# Antibody substitutions against a DUF19 domain-containing protein

Target, the DUF19 domain-containing protein from Araneus ventricosus: MVVIYGFSMDPESLNIYYDCYNFGNCVSDGQSHQKLQHCISNVTAQDLEEAYQYVNGGFFKYKSSDEVDAVKEYCSYKGQQKRDAFDETLNGVLSYKMKVCASSQEQDQCTRFKKALNCFFPILEEFHEQGKC

Starting antibody Fv, with heavy chain (HC) and light chain (LC) each numbered sequentially: VH: QVQLQESGPGLVKPSETLSLTCTVSGYSITNSSYWNWIRQPFGKGLEWMGYINSNGRTNFNPSLKNRVTISRDTSKNQFSLKLSSVTAADTAVYYCARSSLRGRIAYWGQGTTVTVSS VL: DIQMTQSPSSLSASVGDRVTITCRASQDIEGLLNWYQQKPGKAPKLLIYYADRLKSGVPSRFSGSGSGTDYTFTISSLQPEDIATYFCQQFSSIPTTFGGGTKLEIK

In silico complex, binder last:
């Protein structure tokens, strides 16, 4: 079950994000990958580790020990396994963002993750509009 | 280049149904996108009325919910608006528009004025 | 529905001036906001999406900023061709809603 931003999202929207994430992170021509990777500069190494553990703890269980290896592991998946990994990881990341944004003690993390997500999503949309995915 | 063009009657009598069609060229309406109707009363702000997506699913502004129907004809690459039980408050310029995910509306028709007059 | 309160409703400025327009959302919209330019008799034109991302082909004198409920649109040096009505749009929740617009004129 995927819940995005606390409201329903059209399944077609999720398909586009799935296809374009795969293009940028698994297939890309170098520049597209670098654009997406640059989005990570909005968060700290600690932020990434906490989000990764949150995802692993309740959403999708990767074998990898960190998020960098998890992307490589994700890109090795095929078919329904890859789709399930995408949907559950996205749900976990968005749930983590909601958790930190609801906490008065974690507002810096909240701000950084909002920036990172508002970097990823429009870039994926741009890839789609360009016909890359 | 994607182009959108509205067509339909410019004058509609109160209590009748306003009906408009958007003809899309340069892009298939079955490709992944959202096909919107947006209106603008003269001298006022914009109001989103609803969309039909590439799979034929619709979503409507709750403020217009029971009066709005959006449909498509994929063989003509067209999508259409029906607004029932119109009043003078429905007088506006009506735009069709293509949006990406999350409501970014980058492609607009030229707009067509519809006047509701007794 | 999320209400978008835009100010000012109208504004006069001279060529070369810095122009600032604001939108306030009735709740946190998390940067999910676009800015449009509409010239008289024309359809709106998207300038900025995701609060601060400039659409390709839009002059760099246009910019956006903000977070949470408060968002700002800026023209760094006003040009004669910038005469238009400007408005914001939130896309955080359905229905997507627009600000009331700011009519910009040159003195």
């Amino acid at each position: 079950m995927v819940v995005i931003y606390g409201f329903s999202m059209d399944p077609e929207s999720l398909n586009i994000y799935y296809d374009c994430y795969n293009f940028g992170n698994c297939v890309s021509d170098g520049q597209s990958h670098q654009k997406l990777q640059h989005c990570i500069s909005n968060v700290t190494a600690q932020d990434l580790e906490e989000a990764y553990q949150y995802v692993n703890g309740g959403f999708f269980k990767y074998k990898s020990s960190d998020e960098v290896d998890a992307v490589k592991e994700y890109c090795s998946y095929k078919g329904q396994q890859k789709r399930d990994a995408f949907d559950e990881t996205l749900n976990g990341v968005l749930s983590y963002k909601m958790k930190v944004c609801a906490s008065s003690q974690e507002q810096d993390q909240c701000t950084r993750f909002k920036k990172a997500l508002n970097c990823f999503f429009p870039i994926l949309e741009e890839f789609h509009e360009q016909g890359k995915c | 280049q994607v182009q959108l063009q509205e067509s339909g009657p410019g004058l509609v009598k109160p209590s009748e149904t306003l009906s408009l069609t958007c003809t899309v060229s340069g892009y298939s309406i079955t490709n992944s996108s959202y096909w919107n109707w947006i209106r603008q009363p003269f001298g006022k702000g914009l109001e989103w009325m609803g969309y039909i997506n590439s799979n034929g699913r619709t979503n409507f502004n709750p403020s217009l919910k029971n009066r709005v129907t959006i449909s498509r004809d994929t063989s003509k690459n067209q999508f259409s608006l029906k607004l029932s039980s119109v009043t003078a408050a429905d007088t506006a310029v009506y735009y069709c528009a293509r949006s990406s995910l999350r409501g970014r509306i980058a492609y607009w028709g030229q707009g067509t004025t519809v006047t509701v007059s007794s | 529905d999320i209400q978008m309160t835009q100010s000012p409703s109208s504004l006069s400025a001279s060529v070369g001036d810095r122009v600032t327009i604001t939108c306030r959302a009735s709740q946190d919209i998390e940067g999910l906001l676009n800015w449009y330019q509409q010239k008289p008799g024309k359809a709106p034109k998207l300038l900025i999406y995701y609060a601060d991302r400039l659409k390709s082909g839009v002059p760099s004198r246009f910019s956006g900023s903000g977070s949470g409920t408060d968002y700002t649109f800026t023209i760094s040096s006003l040009q004669p061709e910038d005469i238009a009505t400007y408005f914001c749009q939130q896309f955080s929740s359905i229905p997507t809603t627009f600000g009331g617009g700011t009519k910009l004129e040159i003195k």

All structures and binding outcomes here are computer predictions, not measurements.

## The heavy-chain loops and the light-chain tyrosines

What does HC N53T + LC S92F do to the starting design?

Predicted affinity rises, and the pair enters the working design. In CDR-H2, HC N53 hydrogen-bonds to target D10, whereas the branched threonine bonds to and rests against target E12. LC F92 finds no steady partner, so the threonine is the likelier cause, although this trial cannot separate them.

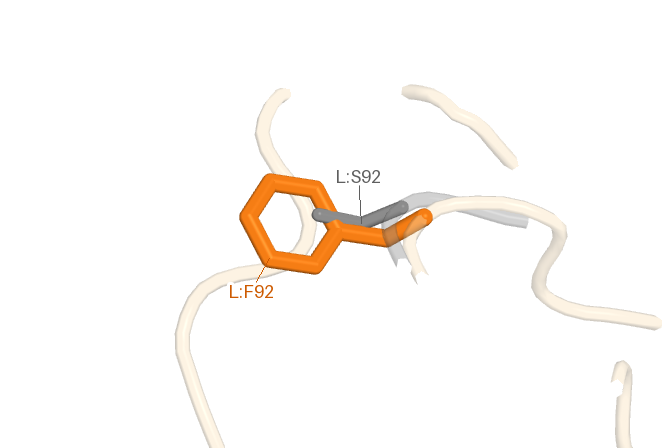
LC S92F is shown with the old side chain gray and the new orange; target residues, blue in close-ups, are too distant to appear here. These views use one predicted model apiece and draw its polar contacts as dashes; the text counts only contacts that most of the models share.

How does HC L101P + LC G31L + LC Y50K + LC F92I compare with the working design?

It ranks far worse and is dropped. HC L101 had touched target S13, I16, Y17 and E125, while LC Y50 lay against target N118, P122 and E125, hydrogen-bonding to the last. Proline may distort CDR-H3, and lysine lacks tyrosine's flat ring, but the model cannot place this variant reliably.

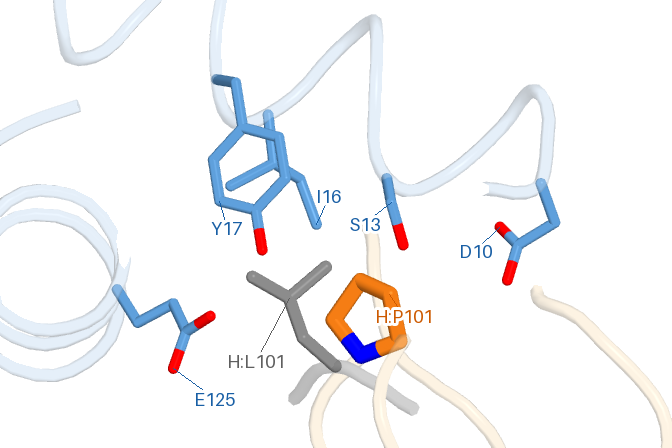
HC L101P is overlaid on the earlier pose beside target D10, S13, I16, Y17 and E125.

What follows from HC S32N + LC Y50R?

Predicted affinity falls steeply, and no dependable complex emerges. HC S32 had rested on target I16. Arginine at LC 50 might seem a natural partner for target E125, but opposite charge may be a poor replacement for a ring fitted against a helix.

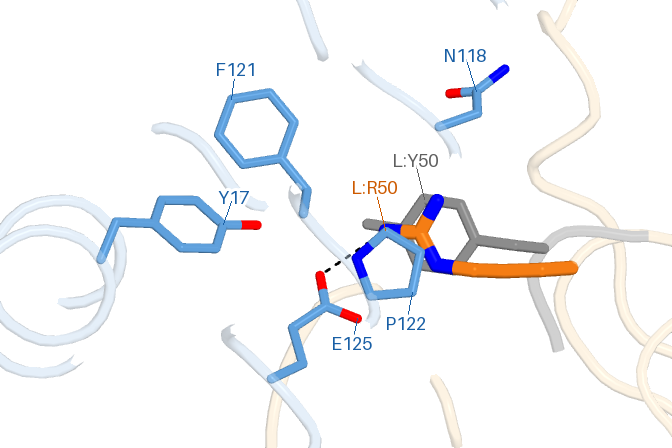
LC Y50R appears with target N118, F121, P122 and E125.

What about LC L32Y + LC Y50K?

By the model, this variant is much less likely to bind, and its position is uncertain. LC L32 had only grazed target N118. Adding a ring there, in CDR-L1, does not appear to compensate for removing one from CDR-L2.

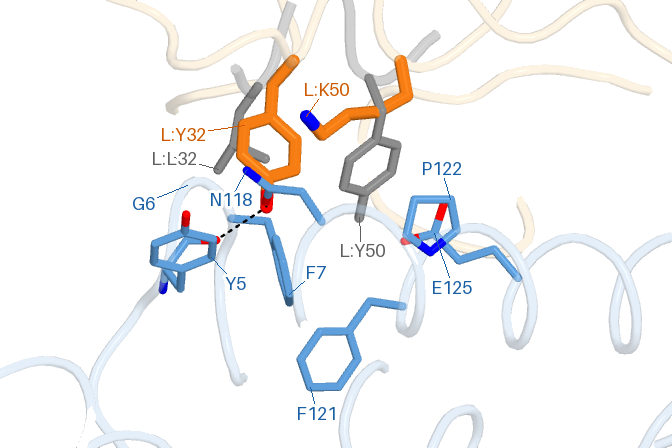
LC L32Y + LC Y50K is shown with target Y5, F7, N118, P122 and E125.

How does HC Y34K + LC Y49L fare?

The predicted effect is strongly negative. HC Y34 loses its hydrogen bonds to target D10 and S13, and framework residue LC Y49 its bond to target E126. Both replacements merely skim the surface. HC L101 and LC Y50 also lose their packing against target E125, suggesting wider loosening.

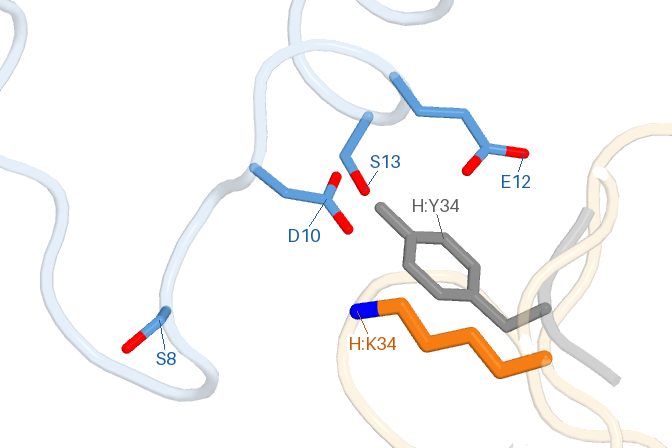
HC Y34K appears with target S8, D10, E12 and S13.

Where does HC Y34I + HC T53H + HC R104H + LC E30Y rank?

It ranks far worse, with no reliable arrangement to inspect. The substitutions replace hydrogen-bond partners of target D10, E12 and S13, along with the charges that link HC R104 to target E125 and LC E30 to target K97. Mostly neutral histidine is probably a poor stand-in for arginine, but any of these changes could matter.

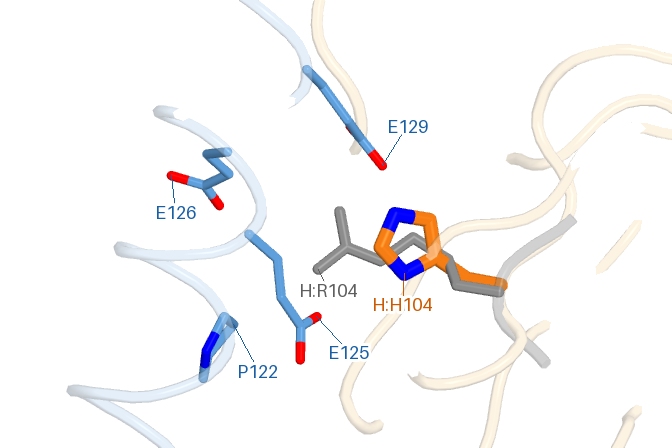
HC R104H is overlaid on the earlier pose beside target P122, E125, E126 and E129.

## CDR-H3 and the surrounding loops

What is the effect of HC L101Y + LC R53S?

A much weaker binder is expected, and the model settles on no convincing complex. Serine cannot reproduce the salt bridge from LC R53 to target E126, and tyrosine may be too bulky where HC L101 sits between target helices.

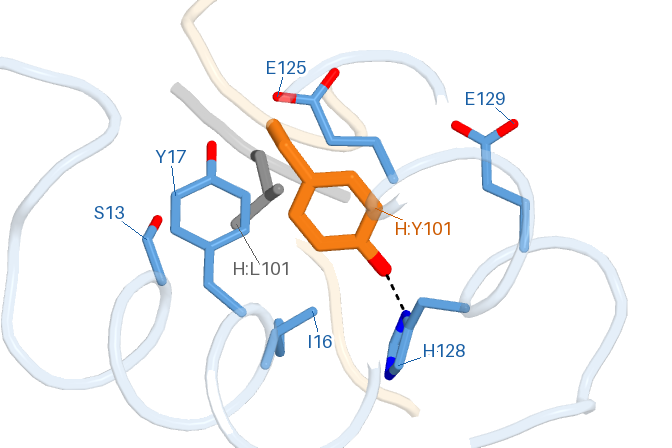
HC L101Y is shown among target S13, I16, Y17 and E125.

And what of HC L101A + LC K55R?

Predicted affinity rises, and both join the working design. Alanine keeps contact with target E125 while giving up S13, I16 and Y17, and HC Y34 gains contact with target E12. Neither residue at LC 55 engages the target steadily here. A small side chain at HC 101 may let neighbouring loops settle, though the contacts do not clearly explain the gain.

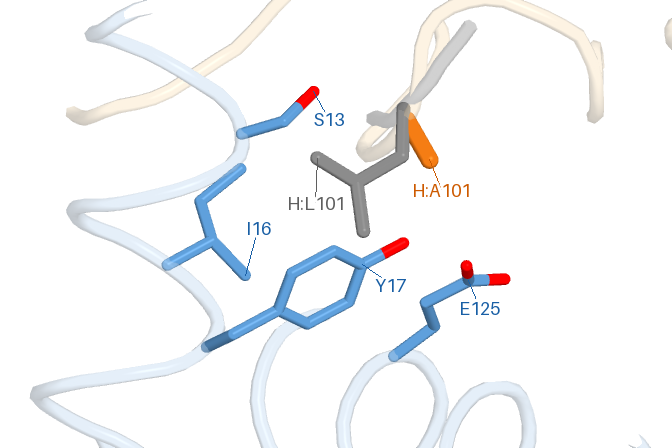
HC L101A appears with target S13, I16, Y17 and E125.

Does HC R57S + LC F92Y change the ranking?

It ranks about the same, so the working design stays. HC R57 gives up salt bridges to target D10 and E12, and HC T53 its bond to E12. In exchange, HC S33 and HC S54 bond to target E12, and LC Y92 meets target Y5 and G6. Gains and losses plausibly cancel.

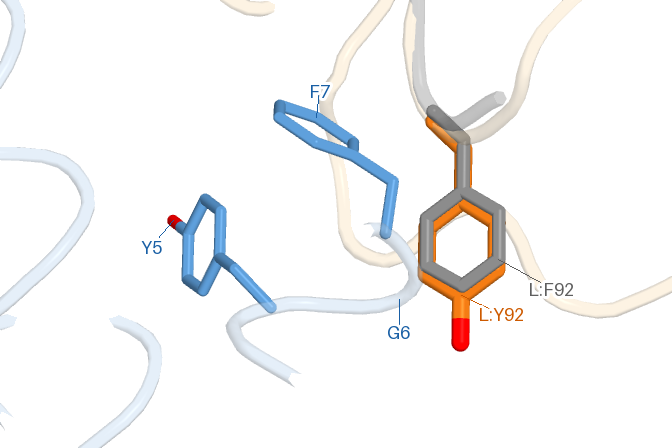
LC F92Y is shown beside target Y5, G6 and F7.

What does HC S100V do alone?

The predicted effect is positive, and valine is carried forward. Serine's hydrogen bond to target E129 gives way to packing against target H128 and E129. HC Y107 picks up a bond to that glutamate, and LC Y50 reaches target F121. Valine seems to add a snug surface while another residue meets the polar need.

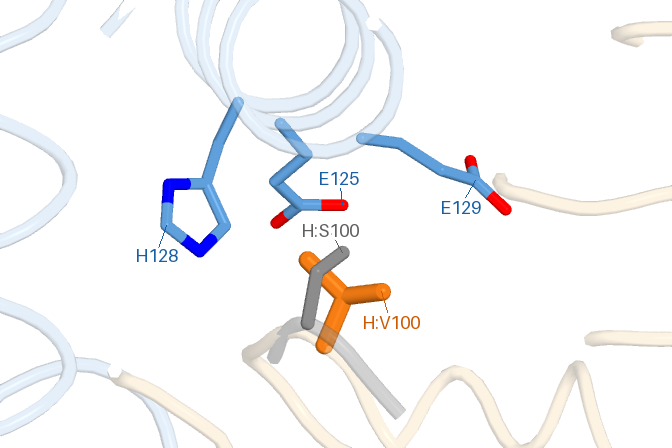
HC S100V appears with target E125, H128 and E129.

## CDR-L2 and the base of CDR-H3

How does HC A106H + LC E30V + LC Y50I + LC F92V turn out?

Predicted affinity falls sharply, leaving no trustworthy placement. HC A106 and LC F92 had only marginal contacts, but valine cannot replace the salt bridge from LC E30 to target K97, and isoleucine lacks the ring and hydroxyl of LC Y50. These losses are plausible causes, though neither is isolated.

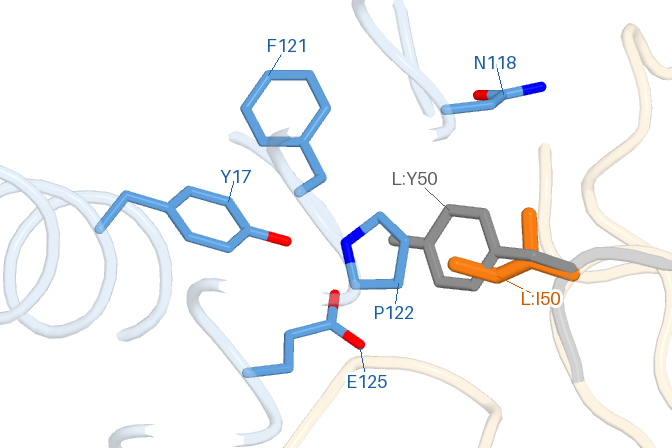
LC Y50I is overlaid on the earlier pose beside target N118, F121, P122 and E125.

What happens with LC Y50I + LC R53P?

The pair ranks far worse and cannot be positioned with confidence. Both original residues lean on target P122, with LC Y50 bonding to target E125 and LC R53 pairing with target E126. Replacing both probably releases this helix, and proline may also bend CDR-L2.

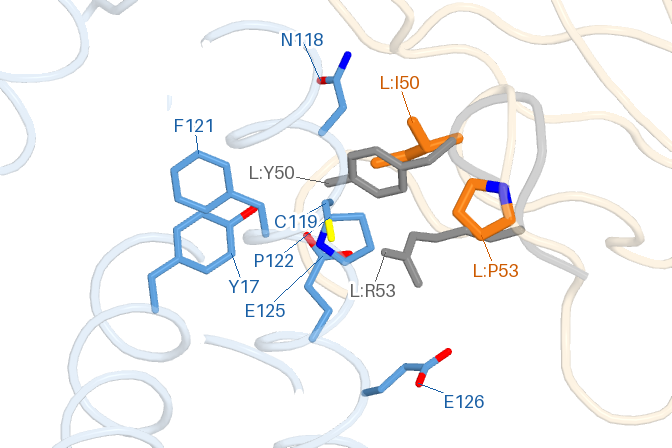
LC Y50I + LC R53P is shown with target N118, F121, P122, E125 and E126.

What does the single substitution HC A106Y bring?

It is expected to be a weaker binder and is set aside. Alanine only brushes target E129, whereas tyrosine hydrogen-bonds to target E126. HC R104 gains a salt bridge to target E126 but loses one to E129, which pairs with HC R98 instead. HC Y107 loses its bond to target E129, and LC Y50 its contact with target F121. The bulky ring apparently disturbs more than it contributes.

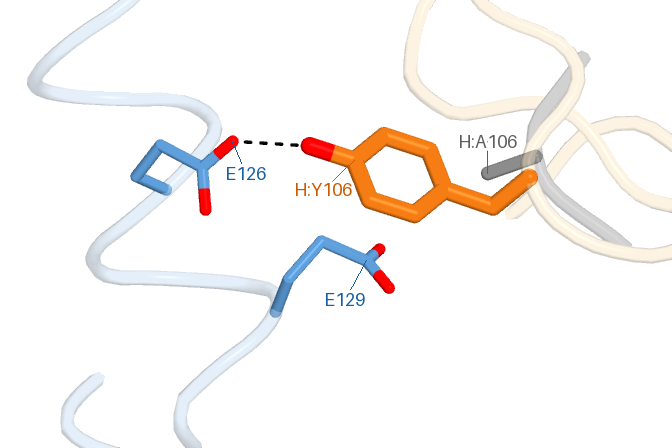
HC A106Y appears with target E126 and E129.

## CDR-H2 and its light-chain counterparts

Where does HC Y51F + HC R57W + LC F92Y + LC T96A land?

Predicted affinity is essentially unchanged, and nothing is kept. Tryptophan lies against target D10, perhaps offsetting the lost links from HC R57 and HC N55 to target E12. The other substituted positions have little or no contact before or after.

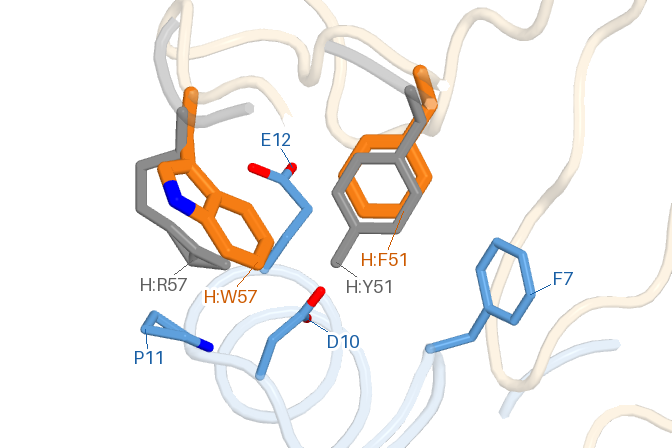
HC Y51F + HC R57W is shown with target F7, D10, P11 and E12.

What results from HC S32E + HC N55K + LC Y49S + LC R53Y?

The model finds this variant more likely to bind, and it becomes the working design. LC Y53 trades arginine's salt bridge for hydrogen bonds to target K35 and E126, spreading its ring over target P122, I123 and E126. That may cover for the bond to E126 lost with LC Y49.

HC E32 adds contact with target N15 while keeping I16 and H128, and HC K55 rests against target E12 where asparagine had bonded. The set succeeds despite losing salt bridges from HC R104 to target E125 and LC D28 to target K114, but no single substitution can take the credit.

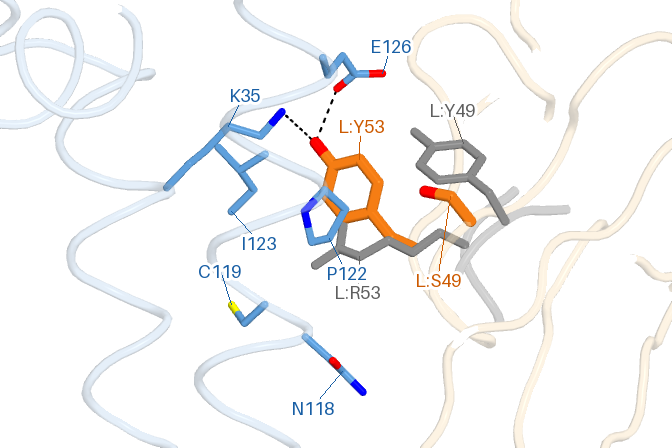
LC Y49S + LC R53Y appears with target K35, P122, I123 and E126.

How does HC R57H + LC R55Y compare?

It ranks worse and is not kept. In the working design, HC R57 forms salt bridges with target D10 and E12, and LC R55 now forms one with target E129. Histidine scarcely reaches target E12, while tyrosine hydrogen-bonds to target E129 and touches E126. Earlier trials replaced HC R57 without net cost, so the loss may reflect LC R55Y or the removal of both charges together.

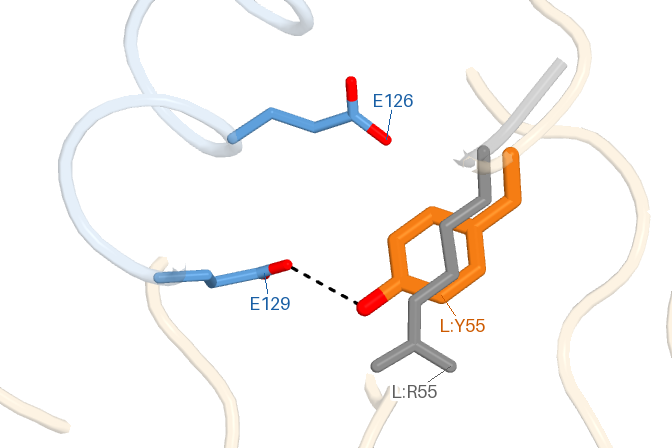
LC R55Y is shown beside target E126 and E129.

## The whole interface

The best design ranks far better than the start and has a confidently predicted interface. It carries HC S32E + HC N53T + HC N55K + HC S100V + HC L101A + LC Y49S + LC R53Y + LC K55R + LC S92F.

Final sequence: VH: QVQLQESGPGLVKPSETLSLTCTVSGYSITNESYWNWIRQPFGKGLEWMGYITSKGRTNFNPSLKNRVTISRDTSKNQFSLKLSSVTAADTAVYYCARSVARGRIAYWGQGTTVTVSS VL: DIQMTQSPSSLSASVGDRVTITCRASQDIEGLLNWYQQKPGKAPKLLISYADYLRSGVPSRFSGSGSGTDYTFTISSLQPEDIATYFCQQFFSIPTTFGGGTKLEIK

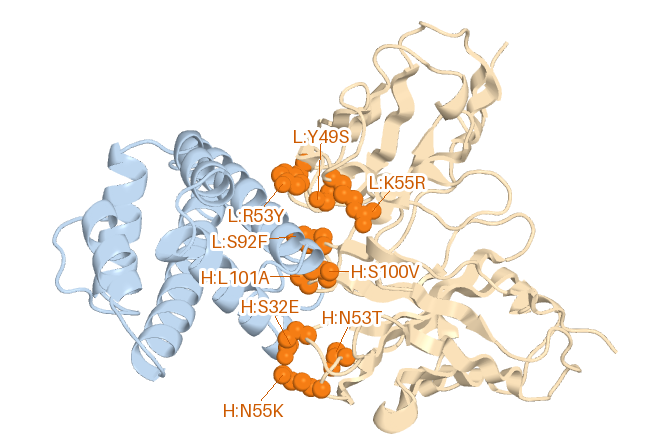
The final complex shows the target in pale blue and the binder in pale orange, with side chains changed from the start as orange spheres.

Along target N118 to E126, the predictions favor aromatic rings that can also hydrogen-bond, as LC Y50 and LC Y53 do. Near target E125 to E129, they favor compact nonpolar residues at HC 100, 101 and 106, with HC R104 and LC R55 supplying positive charge. Target D10, E12 and S13 suit the hydroxyls of HC Y34 and HC T53, supported by the more replaceable HC R57, while target K97 suits acidic LC E30.

The predictions argue against bulk at HC 106 and, on evidence from combined substitutions only, against proline or tyrosine at HC 101 and against replacing LC Y50, HC Y34 or LC E30.